# Fitting a minibinder to a Eubacteriales domain of unknown function

How can one small protein satisfy an exposed strand edge, nonpolar patches and a scattering of histidines and charges all at once? The strand offers backbone hydrogen bonds and the patches offer burial, but any polar group taken from water needs a new partner. This is the problem posed by our target, a domain of unknown function from Eubacteriales, annotated from an E. rectale gene description.

Target sequence: MLTDRFIKNIEDQIEEAQVKLGYADESVRLYYPLASLEDILDEKFEDNEDCIKSLLSNEEIINSELGNMEFNNHGRNIEVVISPVGVKYVYENKKPSDFLVEFIGTFASNHHLKIEEIKEVFSKYGEYKCEDVPADSGFKWALYFVDSEEDEYVYCINEEMGHTIYHRFTKNDYKKLLEA

Starting binder: MSALEKMEEEVRRFQEEAVDLDAIEAHRALRSLRKKVAEIAEEAGIDFDDVFRRYSPVFNSSHPVVERVKR

A model of the two together, with the target as the first chain:
């Protein structure tokens, strides 16, 4: 199983929360659909309990700098609980990218962003693409960096009631959005 | 119940439901939440820019859902 990708995904979610909400050392709960974990780990599981048992027996998970993580069955999702110690570790050792800080700050300070302004933020930090998304997806545009190891997410953008919103997907969840 | 209390209730309900949703379902539920909050604001005559500023951290999201454990 690709445990490094899972740990990075957890850290990325904590970092986004830290930028948006100011988390530094408070516990965080993340809710992963089994299919999303299977995609991240590149492994199939019979059910949530099978996945949880595999995670709890994995040395890289057990010895993680995130500390003792809890994994609980929560309906169709797996709840991952990161203790304040693990959240503080991310805050002190895993700085959010300059892009992420500027991107989130831009959306927080201006609710009427034009797509060209969003493109401007991306253009500062690397080669990117902006593509139209099918109208029935609920988004107008998707933006992502080309061949980036640091940021492999897809940032979907819509305009609703004159206001600009984003939703950040993994590449696999973005593919699922396009198939729905 | 005041308009602000109605908005907080809708946000709380969404956050409780979202922990059981996949990424696509969560996106659709969040779109529904934004519409419900906008309707409450319009009926109460509350400026939607103020609403969007207040709820921006919720309205703009990643999946999986992050839940802050706070008192």
């Amino acid at each position: 199983m690709l445990t490094d990708r899972f740990i990075k995904n957890i850290e990325d979610q904590i970092e986004e929360a830290q930028v948006k909400l100011g988390y530094a050392d408070e516990s965080v709960r993340l809710y992963y659909p089994l299919a999303s974990l299977e995609d991240i780990l590149d492994e199939k599981f019979e059910d949530n309990e099978d996945c949880i048992k595999s995670l709890l027996s994995n040395e890289e998970i057990i010895n993680s700098e995130l500390g003792n993580m809890e994994f609980n069955n929560h309906g169709r999702n797996i709840e991952v609980v990161i203790s304040p110690v693990g959240v503080k570790y991310v805050y002190e050792n895993k700085k959010p990218s300059d892009f992420l800080v500027e991107f989130i700050g831009t959306f927080a300070s201006n609710h009427h962003l034009k797509i060209e302004e969003i493109k401007e933020v991306f253009s500062k930090y690397g080669e990117y693409k902006c593509e139209d998304v099918p109208a029935d997806s609920g988004f107008k545009w998707a933006l992502y960096f080309v061949d980036s190891e640091e940021d492999e997410y897809v940032y979907c953008i819509n305009e609703e009631m004159g206001h600009t919103i984003y939703h950040r997907f993994t590449k696999n969840d973005y593919k699922k959005l396009l198939e729905a | 119940m005041s308009a602000l209390e109605k908005m907080e209730e809708e946000v709380r309900r969404f956050q409780e439901e979202a922990v059981d949703l996949d990424a696509i379902e969560a996106h659709r539920a969040l779109r529904s939440l934004r519409k419900k909050v906008a309707e409450i604001a319009e009926e109460a005559g509350i400026d939607f820019d103020d609403v969007f500023r207040r709820y921006s951290p919720v309205f703009n999201s990643s999946h999986p859902v992050v839940e802050r454990v706070k008192r």

Every structure and effect here is a computed prediction, and nothing rests on measured binding. The 71-residue binder meets the target with three helices, loops and a short strand. Each mutant is built on and compared with the best design so far, the incumbent. Mutations are always in the binder.

## 1. H27->Y + S61->L + R68->F

Binder H27, in helix 2, hydrogen-bonds to the backbone of target S137 and rests on G138 and F139. Loop residue S61 pairs backbones with target R168, while strand residue R68 touches target Y23 and forms a salt bridge with E26.

If these mutations go ahead, the incumbent is predicted to remain the better binder by far. Y27 bonds to target G138 instead, L61 trades target R168 for H167, and F68 moves onto target A17, L21 and V28. The added packing may not repay the lost polar pairings, though no single mutation can be blamed.

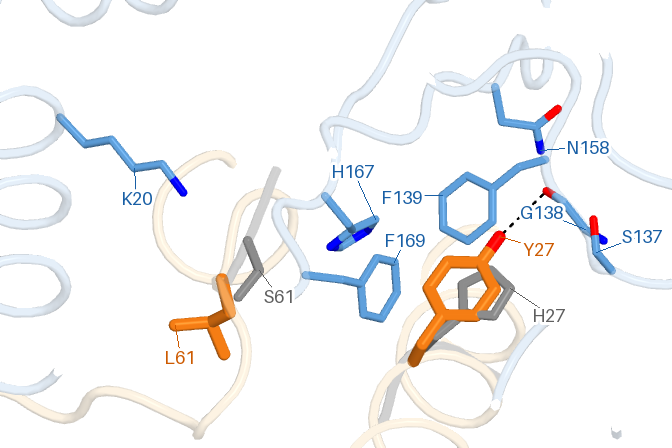
H27->Y and S61->L near target K20, S137, G138, F139 and H167, with old side chains gray, new ones orange and target residues blue. Throughout, dashed lines are the polar contacts of just the one model drawn; some don't hold up in repeat predictions, and the text doesn't count them.

## 2. F52->Y

Binder F52, in helix 3, lies against target H111, H163 and I165.

Note on F52->Y: predicted binding goes down. Tyrosine keeps the histidines and hydrogen-bonds to the backbone of target T164, but loses I165. The new bond probably fails to offset that loss and the cost of desolvating a hydroxyl.

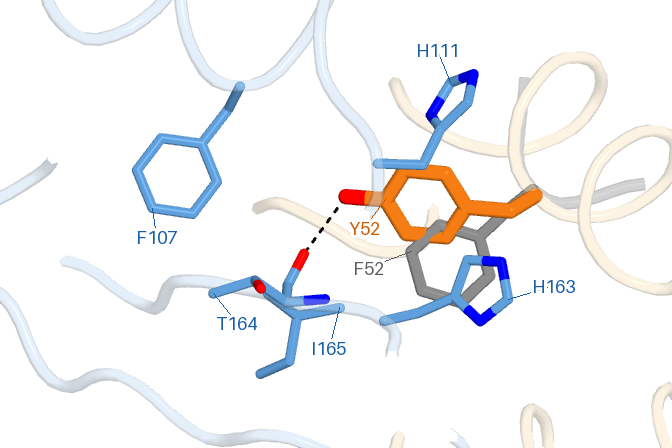
F52->Y among target F107, H111, H163, T164 and I165.

## 3. A23->L + R31->K + R53->P

In helix 2, binder A23 sits on target F169 and D173, and R31 grazes target G138 and E160. Binder R53, in helix 3, brushes target H111.

This variant shows much poorer predicted binding. L23 finds no new partners, K31 meets target E160, and P53 meets target H111. Proline lacks the amide hydrogen a helix needs, so it may distort helix 3, whose F48 loses target M161. The other mutations could also contribute.

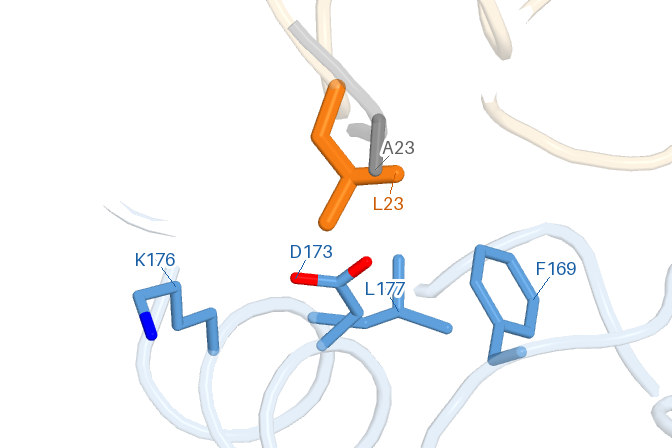
A23->L beside target F169, D173, K176 and L177.

## 4. R34->Q + D49->F

Binder R34, in helix 2, lies on target I165 and forms a salt bridge with E160. Binder D49, in helix 3, hydrogen-bonds to target H112 and H163.

My guess, from the model, is that this pair greatly weakens binding. No reliable pose emerges, so the new contacts are unknown. Removing two charged anchors together is a plausible cause.

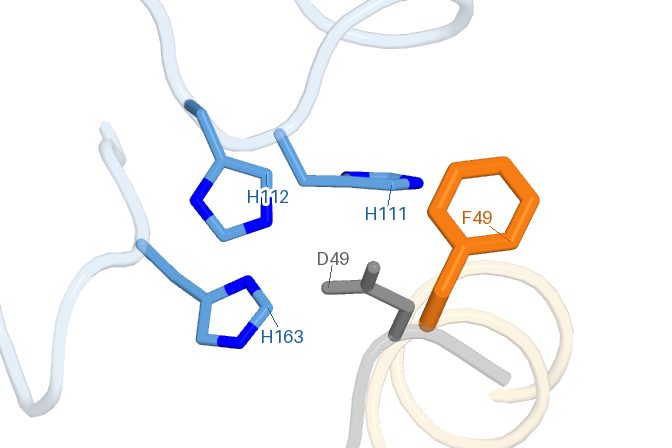
D49->F near target H111, H112 and H163.

## 5. D49->L

Here binder D49, the partner of target H112 and H163, changes alone.

If D49->L goes ahead, the incumbent is expected to be much the better binder. Leucine touches target H111 but cannot hydrogen-bond, and neighboring binder F48 loses target M161. Although similar to aspartate in shape, leucine apparently lacks the polar tip these histidines favor.

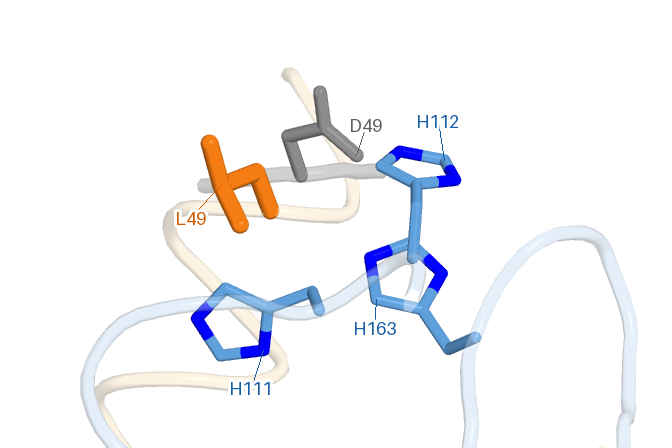
D49->L beside target H111, H112 and H163.

## 6. D22->V + E67->K

Binder loop residue D22 touches target P33. Strand residue E67 pairs backbones with target R29, lies against it and hydrogen-bonds to Y31, with the like charge of target E79 nearby.

Note on this pair: computed binding drops steeply. The model cannot place the binder with confidence. Lysine might be repelled by target R29, or valine might unsettle the loop leading into helix 2.

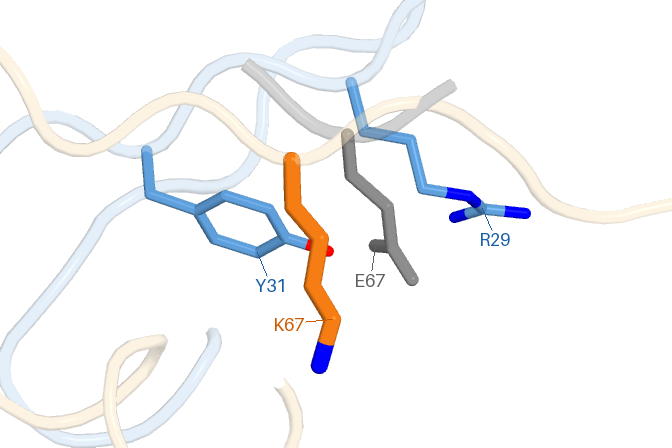
E67->K near target R29 and Y31.

## 7. V19->N + D20->A + S61->L

In helix 1, binder V19 contacts target Y31 and H74 and makes a backbone hydrogen bond to N77, while D20 makes one to target R76. Binder S61 pairs with target R168.

The triple variant shows far poorer modelled binding. N19 retains only target Y31, A20 switches to target N77, and L61 again swaps target R168 for H167. Binder P57 also loses target K20 and L21. Leucine may crowd this loop, but it is not tested alone.

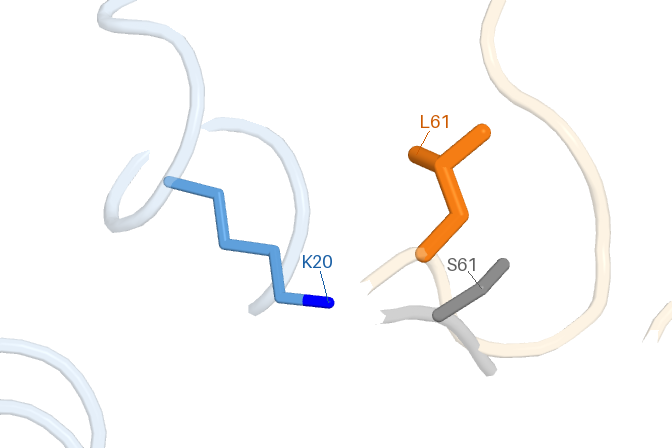
S61->L near target K20.

## 8. F52->L

This mutation removes the ring that binder F52 sets against target H111, H163 and I165.

Going by the prediction, my guess is that F52->L weakens binding. Leucine, like tyrosine, keeps the histidines and loses I165. Being nonpolar seems insufficient, which suggests that phenylalanine's particular shape matters.

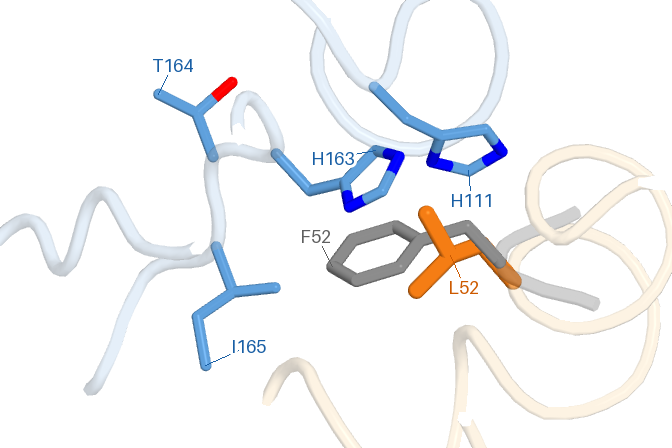
F52->L among target H111, H163, T164 and I165.

## 9. D22->V + D49->Q

Binder D22 rests on target P33, and binder D49 bonds to target H112 and H163.

If both change, the incumbent is predicted to stay far ahead. No dependable pose results. Glutamine can hydrogen-bond but lacks the negative charge, which may matter. However, D22->V also appears in mutant 6, so either mutation could be responsible.

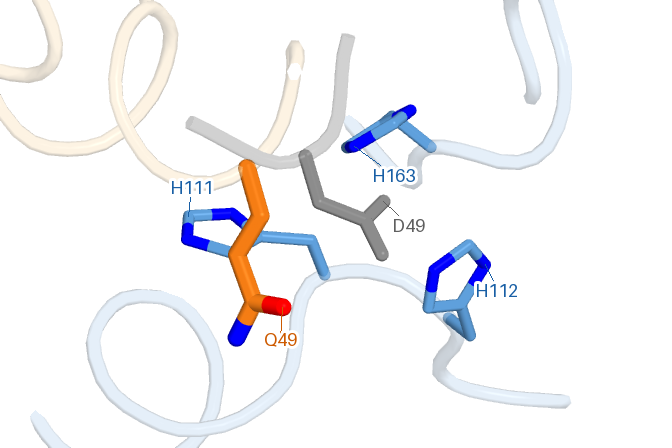
D49->Q near target H111, H112 and H163.

## 10. V19->K

Binder V19 leans on target Y31 and H74, with a backbone bond to N77.

Note on V19->K: predicted binding goes up, and this mutant becomes the incumbent. Lysine keeps all these contacts, while neighboring binder D20 gains packing on target G75 and a hydrogen bond to the backbone of R76. Lysine's hydrocarbon stem can plausibly stand in for valine, though its own contacts do not explain the gain.

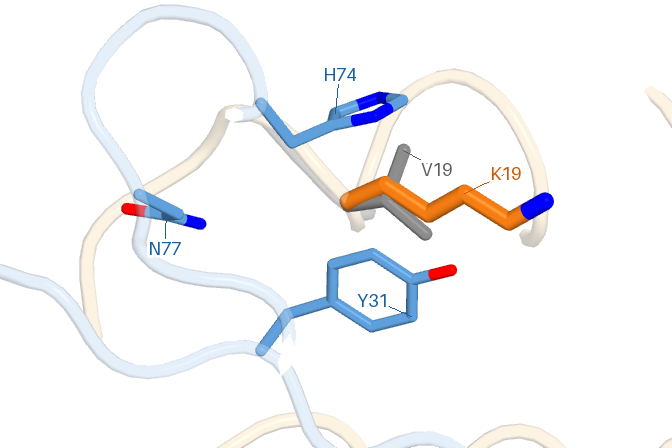
V19->K beside target Y31, H74 and N77.

## 11. S61->T + V69->T

In the incumbent, binder S61 hydrogen-bonds to target H167 and pairs backbones with R168. Binder V69, just past the strand, pairs with target S27 and touches S27 and R29.

This variant shows essentially unchanged predicted binding, so the incumbent stays. T61 pairs with target Y166 as well as R168 and rests on H167, while T69 keeps only its backbone pairing. Either both mutations are mild or their effects cancel.

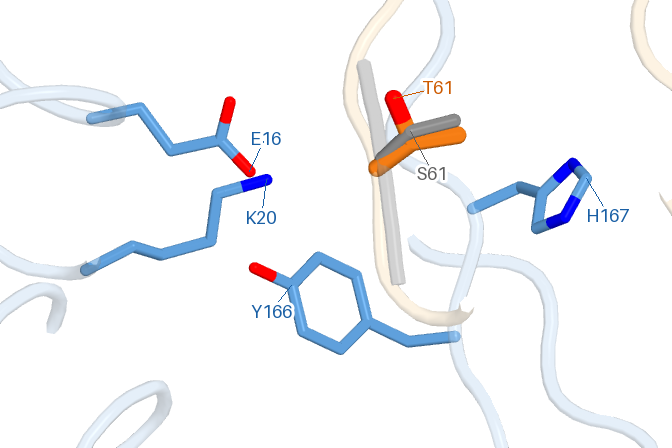
S61->T near target E16, K20, Y166 and H167.

## 12. D49->E + V66->I

Binder D49 bonds to target H112 and H163, and strand residue V66 touches target L30.

My guess from the computation is that this pair strengthens binding, and both mutations join the incumbent. E49 keeps its histidine bonds and adds one to target H111, while I66 extends to target Q13 and V28. Each preserves its chemistry with longer reach, so either or both may help.

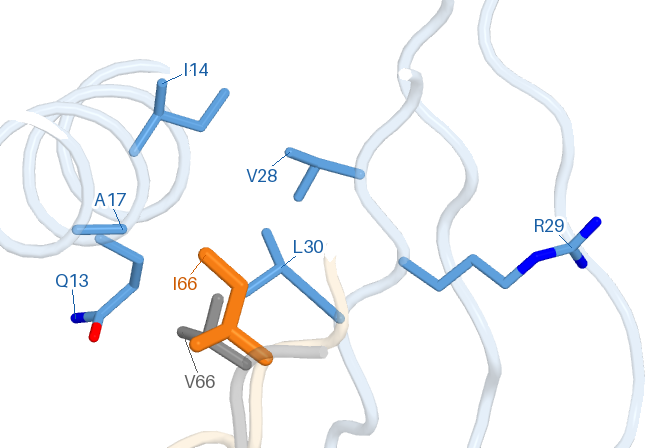
V66->I among target Q13, I14, A17, V28, R29 and L30.

## 13. I24->Q + I66->V + V69->E

Binder I24, in helix 2, meets target L177, and I66 contacts target Q13, V28 and L30. Binder V69 pairs with target S27 and touches R29.

If these go ahead, the incumbent is expected to remain the better binder. Q24 still touches target L177 and E69 gains a salt bridge with target R29, but V66 retreats to target L30 alone. An exposed salt bridge may be poor compensation for reduced nonpolar burial.

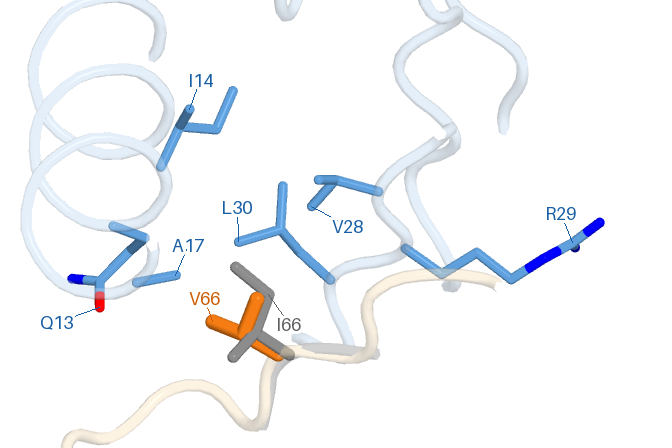
I66->V among target Q13, I14, A17, V28, R29 and L30.

## 14. D20->E + A26->H + E67->Q

Binder D20 touches target G75 and bonds to R76, while A26, in helix 2, has no consistent partner. Binder E67 pairs with target R29 and bonds to Y31.

Note on this trio: modelled binding goes up, and all three mutations carry forward. E20 reaches target H74, H26 settles on target H167, and Q67 keeps the strand pairing without the Y31 bond. Binder I66 also gains target I14 and A17. Broader packing is a likely reason, but the credit cannot be divided.

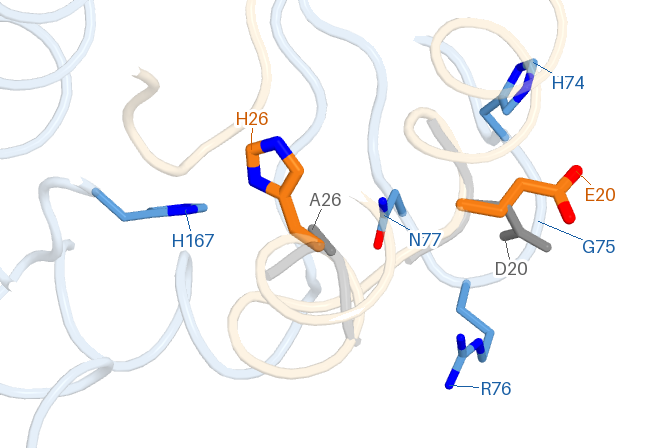
D20->E and A26->H near target H74, G75, R76, N77 and H167.

## 15. D22->I + F52->H

Binder D22 contacts target P33, and binder F52 spans target H111, H163 and I165.

This variant shows much poorer computed binding, and the incumbent stands. Its pose is too uncertain to yield contacts. Histidine may be too polar near target I165, and isoleucine, branched like valine, may suit the loop poorly.

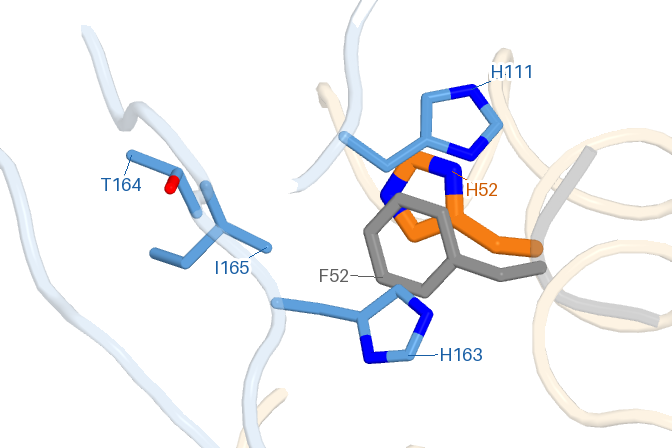
F52->H near target H111, H163, T164 and I165, with the mutant laid onto the earlier design's pose.

## What this target wants

The best design is mutant 14, which carries V19->K + D20->E + A26->H + D49->E + V66->I + E67->Q. It is predicted to bind far better than the start, with a confidently modelled interface.

Final binder: MSALEKMEEEVRRFQEEAKELDAIEHHRALRSLRKKVAEIAEEAGIDFEDVFRRYSPVFNSSHPVIQRVKR

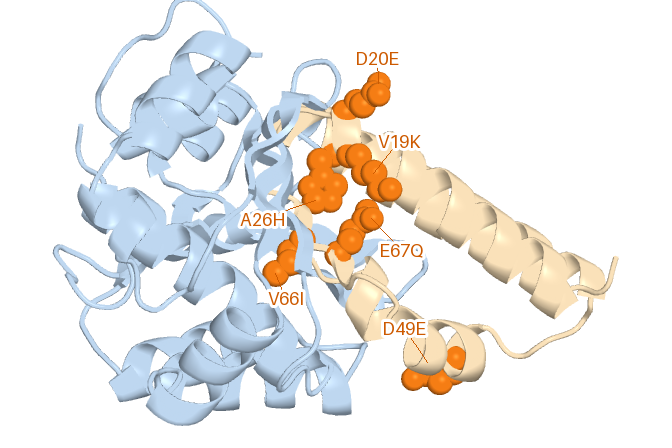
The final complex, with the target pale blue, the binder pale orange and side chains that differ from the start as orange spheres.

The predictions favor a binder strand paired with target S27, R29 and Y31, with isoleucine at binder position 66 facing target I14, A17, V28 and L30. In helix 3, they favor phenylalanine at 52 against target I165, and a carboxylate at 49 for the target's histidines. Lysine suits position 19 beside target Y31 and H74, and serine or threonine fits 61 beside target R168. Binder E20, H26 and Q67 are supported only as a group.

The predictions argue against leucine at binder position 49, and against tyrosine or leucine at 52. On evidence from combined mutations, they also discourage branched nonpolar residues at 22, leucine at 61, proline at 53, lysine at 67, and giving up the salt bridges from binder R34 and R68 to target E160 and E26.